# Redesigning a minibinder for a Ramlibacter secretion chaperone

A phenylalanine near the end of an exposed strand marks this site on the type III secretion system chaperone of Ramlibacter rhizophilus. The starting minibinder, 67 residues long, paired a strand with that edge and laid a helix across the neighboring sheet. Every structure and binding outcome here came from prediction, and nothing was measured.

Target sequence: MKLAAVQHESAPCGTFIMELGDLDRLLSDLGQLIGLPQLKADEEGLCQLLFGRAWLVTLVAHEPAGRIFLHCPFGTPDTAEQVDATALRMLLQASFLGHGAGGGTLALGPDGRLCLQRELLMVRLDGRQVLEEIERLVAAAQAWALRLAEAPAPVTAPAKLRPRPSLASRMA

Starting binder: QNPSGRPGQFYLYLKTDEYDVELVPESEEESEEELKEEIEETKEIMKEYVPYTKIVYNRISSYLKGN

The two are predicted to dock like this:
Amino acid sequence: MKLAAVQHESAPCGTFIMELGDLDRLLSDLGQLIGLPQLKADEEGLCQLLFGRAWLVTLVAHEPAGRIFLHCPFGTPDTAEQVDATALRMLLQASFLGHGAGGGTLALGPDGRLCLQRELLMVRLDGRQVLEEIERLVAAAQAWALRLAEAPAPVTAPAKLRPRPSLASRMA
Amino acid sequence: QNPSGRPGQFYLYLKTDEYDVELVPESEEESEEELKEEIEETKEIMKEYVPYTKIVYNRISSYLKGN
Repeated sequence: MKLAAVQHESAPCGTFIMELGDLDRLLSDLGQLIGLPQLKADEEGLCQLLFGRAWLVTLVAHEPAGRIFLHCPFGTPDTAEQVDATALRMLLQASFLGHGAGGGTLALGPDGRLCLQRELLMVRLDGRQVLEEIERLVAAAQAWALRLAEAPAPVTAPAKLRPRPSLASRMA
Repeated sequence: QNPSGRPGQFYLYLKTDEYDVELVPESEEESEEELKEEIEETKEIMKEYVPYTKIVYNRISSYLKGN
């Protein structure tokens, strides 16, 4: 059921709760797509998903302004101390216009870990579009994590966020 | 395109200082013990992210509200 479910009601409050930007509807649609039908944000507008046991995606919404922000860390704390200047320059260049950042930005988070971020407007989204944006960020995060793990410097790879490499090989 | 290719996603509920976790199994053939191990690993991983999430949320929320 979409917020347009008020479709059978009279001019119901006159605001269909931002008709196309209702956070509850967006997350319900997203949840259906990824197998989590009860997906919702808490009272603070926070919703978190962990993909592949490695990629933590934090969604923060501010419904009054119709804004959503996606955040995905892919480095360890203090990564800047572990990554040489060449790698940092590449990260900054990749953030320009979103080219190497999944359409968002690359940044150092509050504890120094590398992260990917993207701001969206709810009024222009459905659940599939949110999923596509999340997938683009996760793909960029995984690609950068792999690239940085291959760097020659003593880089502390984002091991805490890396996929478990051999679960299938060990258990199968 | 999901780079992990995994069907296993977790719905995370931050409740004060810990997460509740809902797991989507990777396959219908996963044993109950495999799922339990996966849940415990996920809960352990998420313990260290509680303070991180609080900081990140506060910064992003303030930004979105125009502060």

Each round made replacements in the working design, the best so far, and was judged against it.

## Round 1: Pro3Ser/Arg6Lys

In the Pro3Ser/Arg6Lys variant, predicted recognition of the target was essentially intact. Binder Pro3 had touched target Val138, and binder Arg6 had sat near the like-charged target Arg53. The pose shifted and neither new residue found a steady partner, so a small loss may have offset relief from repulsion. The starting binder remained the working design.

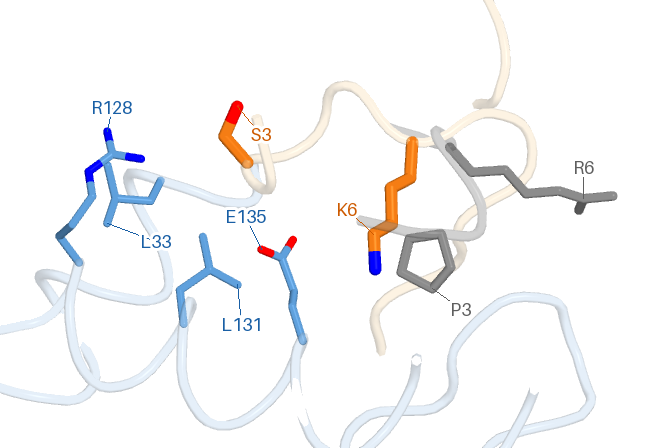
Pro3Ser/Arg6Lys near target Leu131 and Glu135, with the old binder overlaid on the new pose, old side chains gray, new ones orange and target residues blue. Here and below, any dashes link polar atoms that lie close in one sampled model; the text follows the consensus of the predictions, so the two can differ.

## Round 2: Phe10His/Val56Ser

With Phe10His/Val56Ser, the complex was expected to be far less stable. Binder Phe10 had covered target Leu50 and Arg53, while binder Val56 lay against target His71. Both replacements put polar groups into packed positions, which may explain why no reliable binding mode emerged. The pair was dropped.

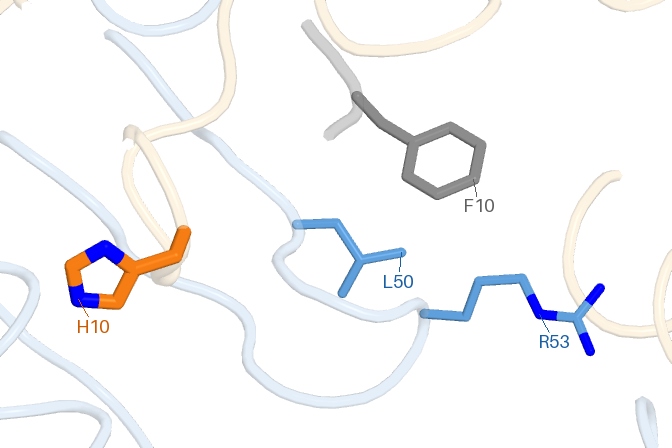
Phe10His beside target Leu50 and Arg53, with the variant overlaid on the earlier pose.

## Round 3: Glu48Gln/Tyr52Phe

Glu48Gln/Tyr52Phe rendered the modelled binder less sticky toward the target. Position 48 had no steady partner before or after. Binder Tyr52 had met target Asp111 and Arg113, but phenylalanine kept only Asp111 in a shifted pose. The hydroxyl may suit this charged patch, and neither replacement was kept.

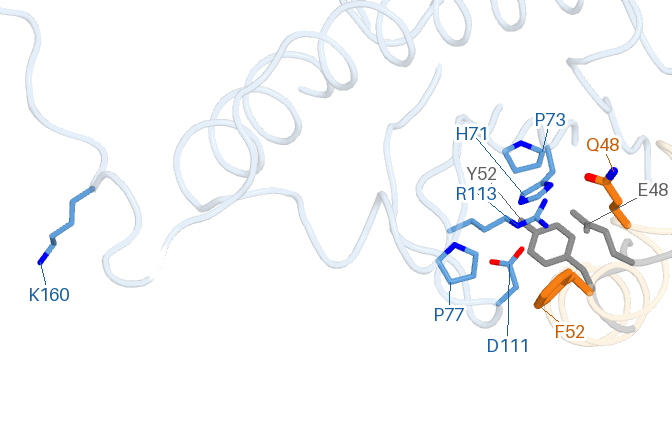
Glu48Gln/Tyr52Phe near target His71, Asp111 and Arg113.

## Round 4: Phe10Thr/Leu64Glu

Predicted recognition was much poorer in the Phe10Thr/Leu64Glu variant, which was discarded. Binder Leu64 had nestled among target Val60, Ala61, His62, Arg67 and Phe69. A carboxylate there would be costly to bury, and threonine removed the ring over target Leu50. Either could explain why the binder could not be placed with confidence.

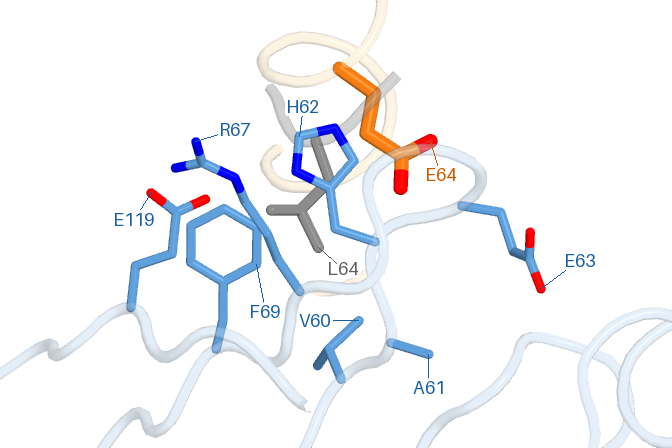
Leu64Glu among target Val60, His62, Arg67 and Phe69.

## Round 5: Gln9Tyr/Leu64Ala

Once the binder acquired Gln9Tyr/Leu64Ala, the computed complex was far less stable. Binder Gln9 had touched only target Phe51, whereas tyrosine added Ile34, Leu131 and a hydrogen bond to Glu135. Ala64, however, made just a backbone bond to target Glu63 as the pose moved. The emptied pocket probably outweighed the gains, and the working design stood.

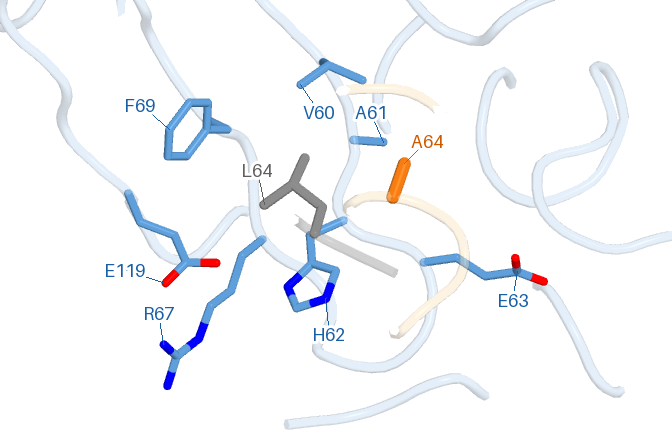
Leu64Ala among target Val60, Glu63, Arg67 and Phe69.

## Round 6: Gln9Ile/Tyr63Trp

Gln9Ile/Tyr63Trp made the binder stickier in the prediction. In a shifted pose, binder Ile9 reached target Ile34 and Leu49 as well as Phe51, a greasy patch suited to a branched hydrocarbon. Binder Trp63 kept target Phe69 but gave up the tyrosine's contact with Arg67 and hydrogen bond to Glu119. Isoleucine seemed the likelier contributor, though it was not tested alone. This became the working design.

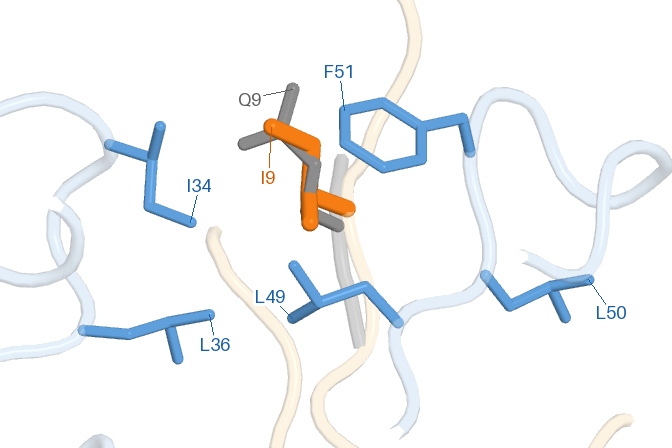
Gln9Ile beside target Ile34, Leu49 and Phe51.

## Round 7: Tyr52Trp/Lys65Arg

In the Tyr52Trp/Lys65Arg variant, modelled recognition fell sharply. Binder Tyr52 had by now been hydrogen-bonding to target His71 while resting against Pro73, Asp111 and Arg113. Tryptophan retained only Asp111, again suggesting a preference for the phenol. Binder Arg65 merely grazed target His62, the lysine's partner, and the pose moved, breaking backbone bonds along the strand. The pair was rejected.

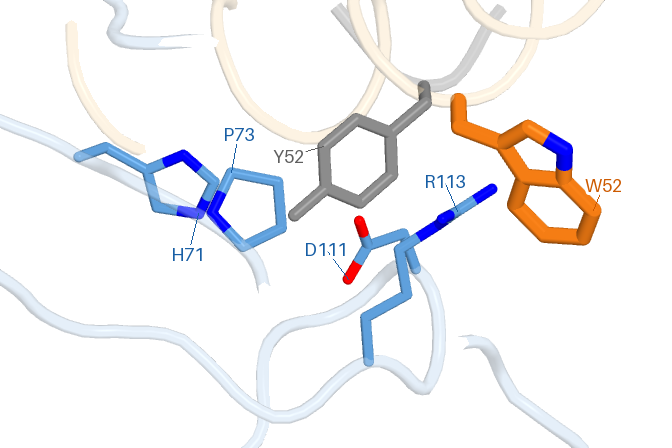
Tyr52Trp near target His71, Pro73, Asp111 and Arg113.

## Round 8: Glu22Gln/Leu64Thr

With Glu22Gln/Leu64Thr, the complex was predicted to be much less stable. The binder shifted, and position 22 loosened its contact with target Leu36. Binder Thr64 only brushed target Glu44 and Ala61, and was probably too short and polar for the leucine's pocket. Neither was carried forward.

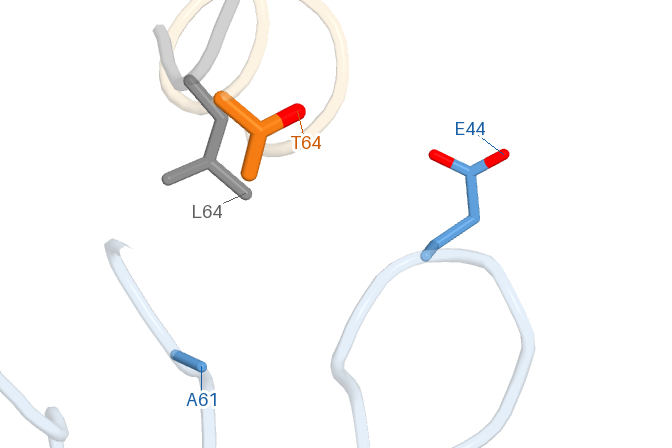
Leu64Thr near target Glu44 and Ala61, with the old binder overlaid on the new pose.

## Round 9: Ser4Leu/Trp63Tyr

Ser4Leu/Trp63Tyr rendered the modelled binder far stickier. Binder Ser4 had lacked a steady partner, but leucine settled against target Phe51, Glu135, Val138 and Ala139, with its backbone bonded to Gln142. The restored binder Tyr63 kept target Phe69 and hydrogen-bonded to Arg67 and Glu119.

The strand pairing also slid by two residues. Binder Arg6, Gly8 and Phe10 now paired with target Gly52, Leu50 and Gln48, respectively, and binder Pro7 took over target Ile34 and Phe51 from Ile9. A new hydrophobic anchor and recovered polar bonds plausibly both helped. This became the working design.

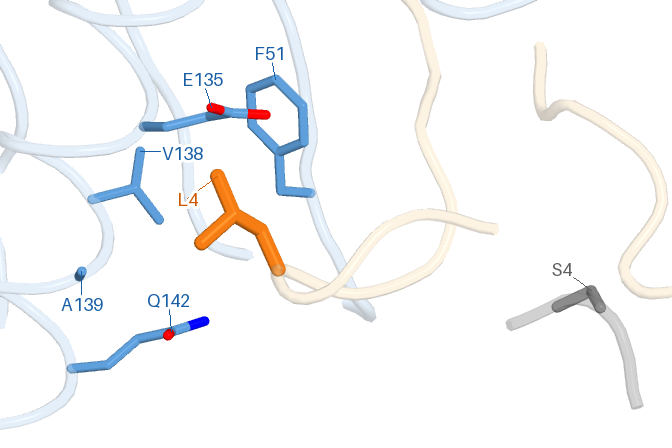
Ser4Leu against target Phe51, Val138, Ala139 and Gln142, with the old binder overlaid on the new pose.

## Round 10: Tyr11Ile/Leu14Pro

Computed recognition was far poorer in the Tyr11Ile/Leu14Pro variant, which was set aside. Binder Tyr11 had only skimmed target Gln38, but binder Leu14 had leaned on target Glu44 and Leu46. Neither new residue held a contact, and proline may also have constrained the loop after the strand.

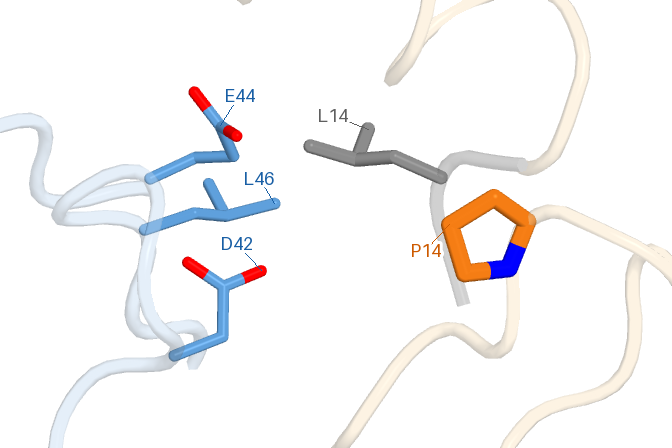
Leu14Pro near target Asp42, Glu44 and Leu46.

## Round 11: Gly8Thr/Leu64Val

When the binder took on Gly8Thr/Leu64Val, the expected stability of the complex dropped steeply. Binder Thr8 preserved the backbone bond to target Leu50. Binder Val64 kept target His62 and the bond to Arg67 but no longer reached Val60, Ala61 or Phe69, suggesting that the pocket needed length as well as hydrophobicity. The working design stood.

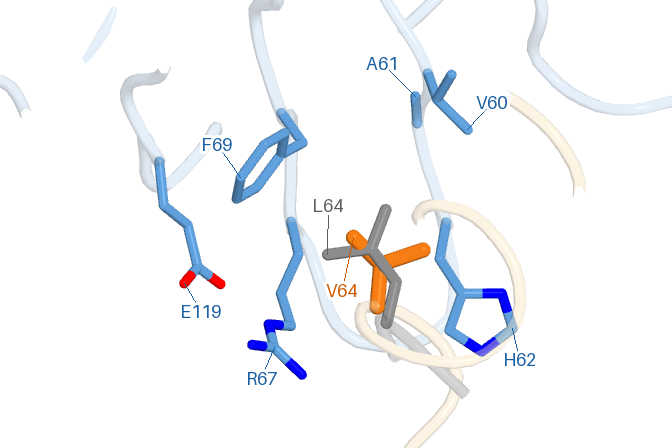
Leu64Val among target Val60, His62, Arg67 and Phe69.

## Round 12: Pro7Val/Arg59Glu

Pro7Val/Arg59Glu left the binder about as sticky as before in the prediction and was not adopted. Binder Val7 covered target Ile34 and Phe51 as proline had, and position 59 hardly met target Pro110 with either charge. Binder Leu4 lost its links to target Ala139 and Gln142, so those particular contacts appeared dispensable.

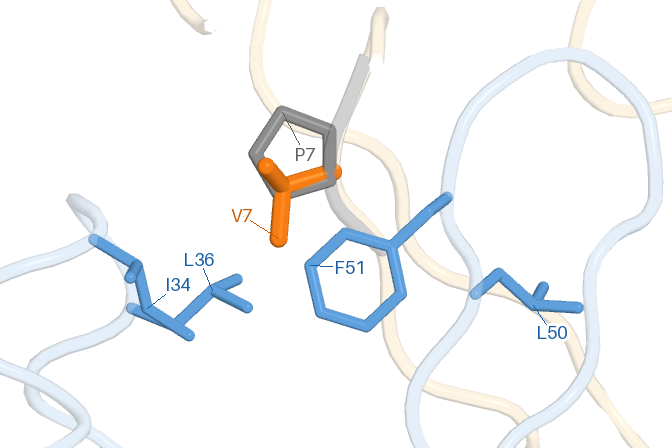
Pro7Val beside target Ile34 and Phe51.

## Round 13: Val21Gly/Val24Ile

In the Val21Gly/Val24Ile variant, predicted recognition was much weaker. Binder Ile24 met target Gly35 and Leu36 just as valine had. Glycine at binder position 21 lost the contact with target Leu50 and may have loosened the binder's second strand, making it the likelier cause. The pair was dropped.

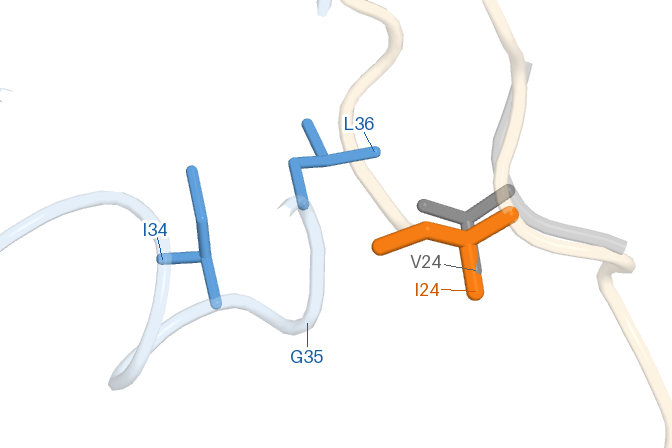
Val24Ile beside target Gly35 and Leu36.

## Round 14: Leu4Phe/Phe10Leu

With Leu4Phe/Phe10Leu, the modelled complex was less stable. Binder Phe4 stayed against the target helix from Glu135 to Gln142 but left Phe51. Binder Leu10 kept its backbone bond and target Leu50, yet lost the ring's packing with Gln48 and Leu56. Either poorer fit could have been responsible, and neither replacement was kept.

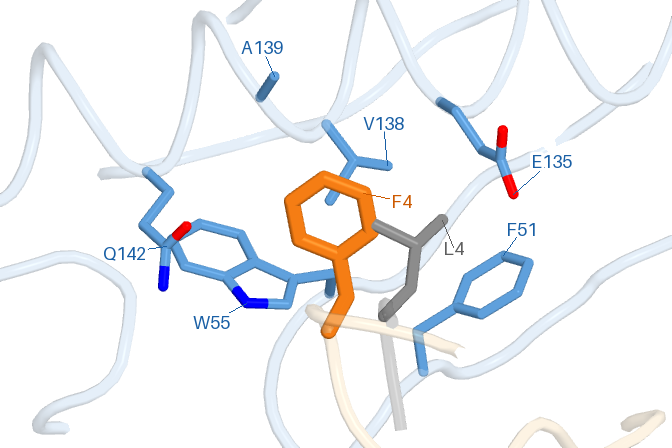
Leu4Phe near target Phe51, Glu135, Val138 and Gln142.

## Round 15: Arg6Leu/Ile45Glu

Arg6Leu/Ile45Glu was predicted to make the binder far less sticky. Binder Glu45 formed a salt bridge with target Arg53, which isoleucine had only grazed. Binder Leu6 lost the backbone bond to target Gly52, however, and the strand slipped back toward its earlier pairing. That slip may have cost more than the bridge supplied, and the variant was rejected.

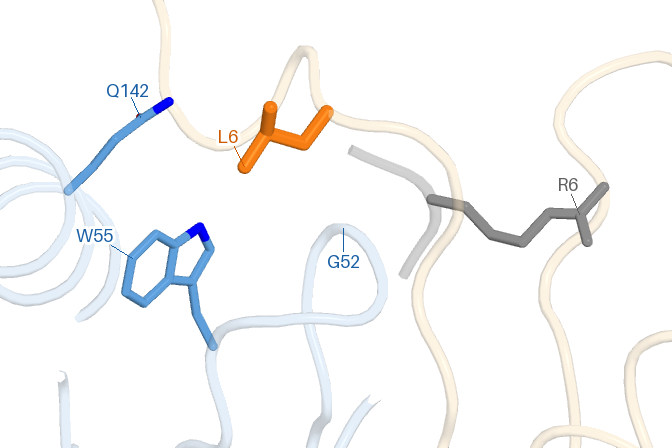
Arg6Leu near target Gly52, Trp55 and Gln142, with the old binder overlaid on the new pose.

## Round 16: Arg6Gln/Arg59Ile

Computed recognition was roughly intact in the Arg6Gln/Arg59Ile variant. Binder Gln6 maintained the backbone bond to target Gly52, so that bond did not require arginine. Binder Ile59 sat more firmly against target Pro110, while binder Pro7 lost target Ile34 and Phe51. The working design was retained.

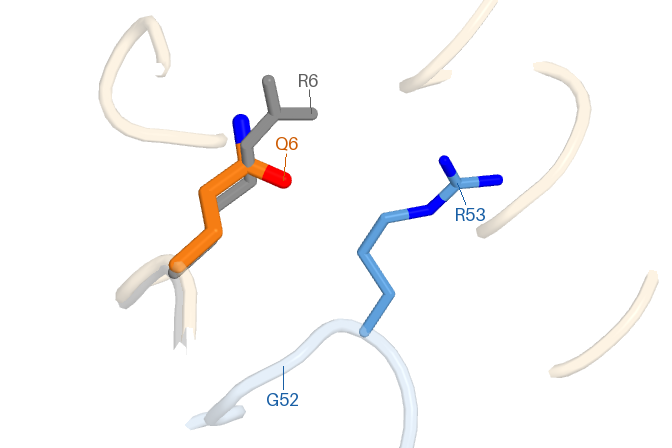
Arg6Gln beside target Gly52 and Arg53.

## Round 17: Glu22Asn/Tyr49Asp

After Glu22Asn/Tyr49Asp, the complex was expected to be far less stable. Binder Glu22 had hydrogen-bonded to target Gln38, and binder Tyr49 had covered target Leu56. No trustworthy pose emerged, perhaps because asparagine fell short or aspartate brought charge to a nonpolar contact. The pair was discarded.

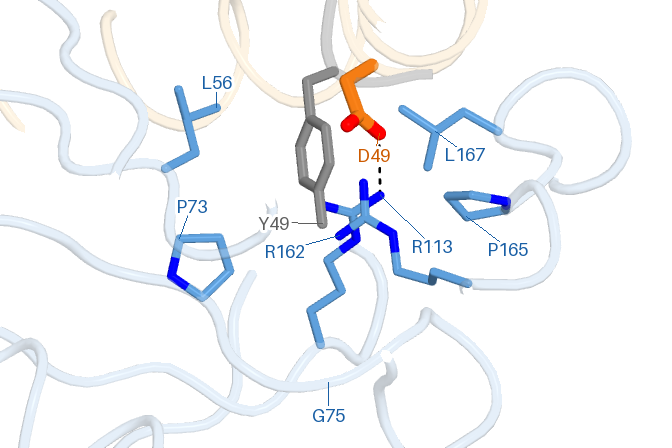
Tyr49Asp near target Leu56, Pro73 and Arg113.

## Round 18: Tyr57Ile/Lys65Arg

Tyr57Ile/Lys65Arg rendered the modelled binder much less sticky. Binder Tyr57 had hydrogen-bonded to the side chain and backbone of target Glu44 while lying against Leu46 and Val60. Isoleucine kept only Leu46. Binder Arg65 still met target His62, which pointed toward the lost tyrosine, although arginine had also figured in round 7's decline. Neither was kept.

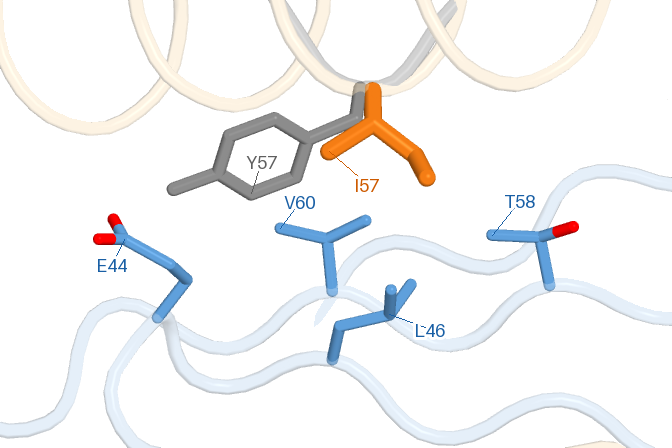
Tyr57Ile near target Glu44, Leu46 and Val60.

## Round 19: Gly8Lys/Ile9Val

In the Gly8Lys/Ile9Val variant, predicted recognition was far poorer. Binder Lys8 kept the backbone bond to target Leu50 and bonded to the backbone of Gly52, which binder Arg6 released, as it had with Thr8. Binder Val9 kept target Leu36 and Leu39, trading Gln38 for Leu49. These modest changes did not clearly explain so large a drop, and the working design stood.

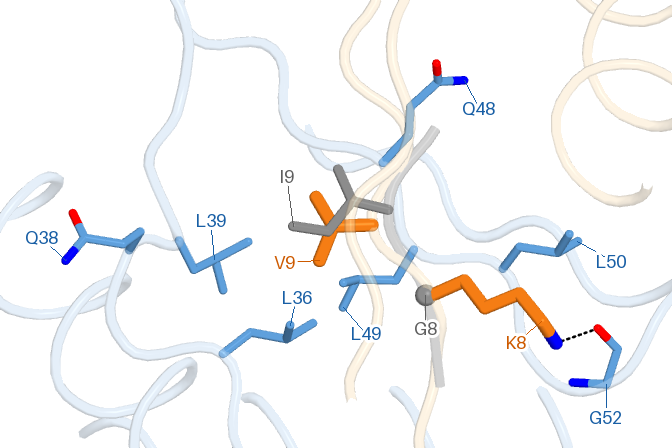
Gly8Lys/Ile9Val near target Leu36, Leu39, Leu50 and Gly52.

## The resulting design

The best design came from round 9 and differed from the start only by Ser4Leu/Gln9Ile, since position 63 had returned to tyrosine. It was predicted to bind far better than the starting binder, with a confidently modelled interface.

Final binder: QNPLGRPGIFYLYLKTDEYDVELVPESEEESEEELKEEIEETKEIMKEYVPYTKIVYNRISSYLKGN

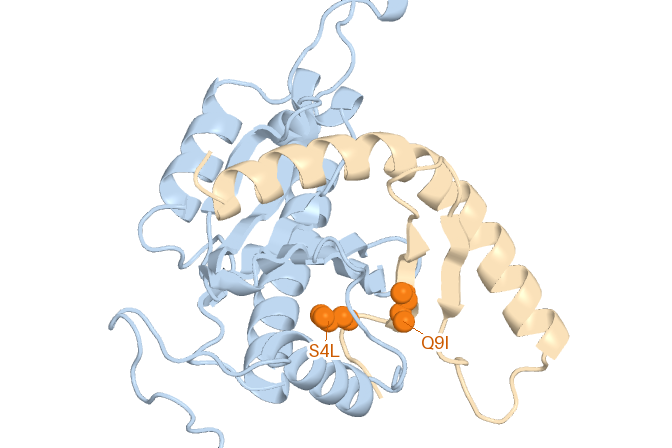
The whole final complex, with the target pale blue, the binder pale orange and side chains differing from the start as orange spheres.

## What this target wants

Because replacements came in pairs, preferences at single positions remained inferences. Along the target's exposed edge, the predictions favored backbone pairing through binder positions 6, 8 and 10, with glycine at 8. Hydrophobic side chains flanked that pairing: binder Leu4 between target Phe51 and Val138, Ile9 against target Leu36 and Leu39, Phe10 over target Leu50 and Leu56, Leu14 by target Leu46, and Val21 on target Leu50.

On the binder's helix, the predictions favored a full-length leucine at 64, beside target Val60 and Phe69. They also favored tyrosines, with Tyr49 covering target Leu56, and Tyr52, Tyr57 and Tyr63 bonding to target His71, Glu44 and Arg67/Glu119, respectively. Binder position 59 appeared tolerant, and position 7 accepted valine.

The changes to avoid, by these predictions, were shrinking or charging the hydrophobic anchors, stripping the tyrosine hydroxyls, adding a side chain at position 8, and gaining a peripheral salt bridge at the expense of the strand pairing.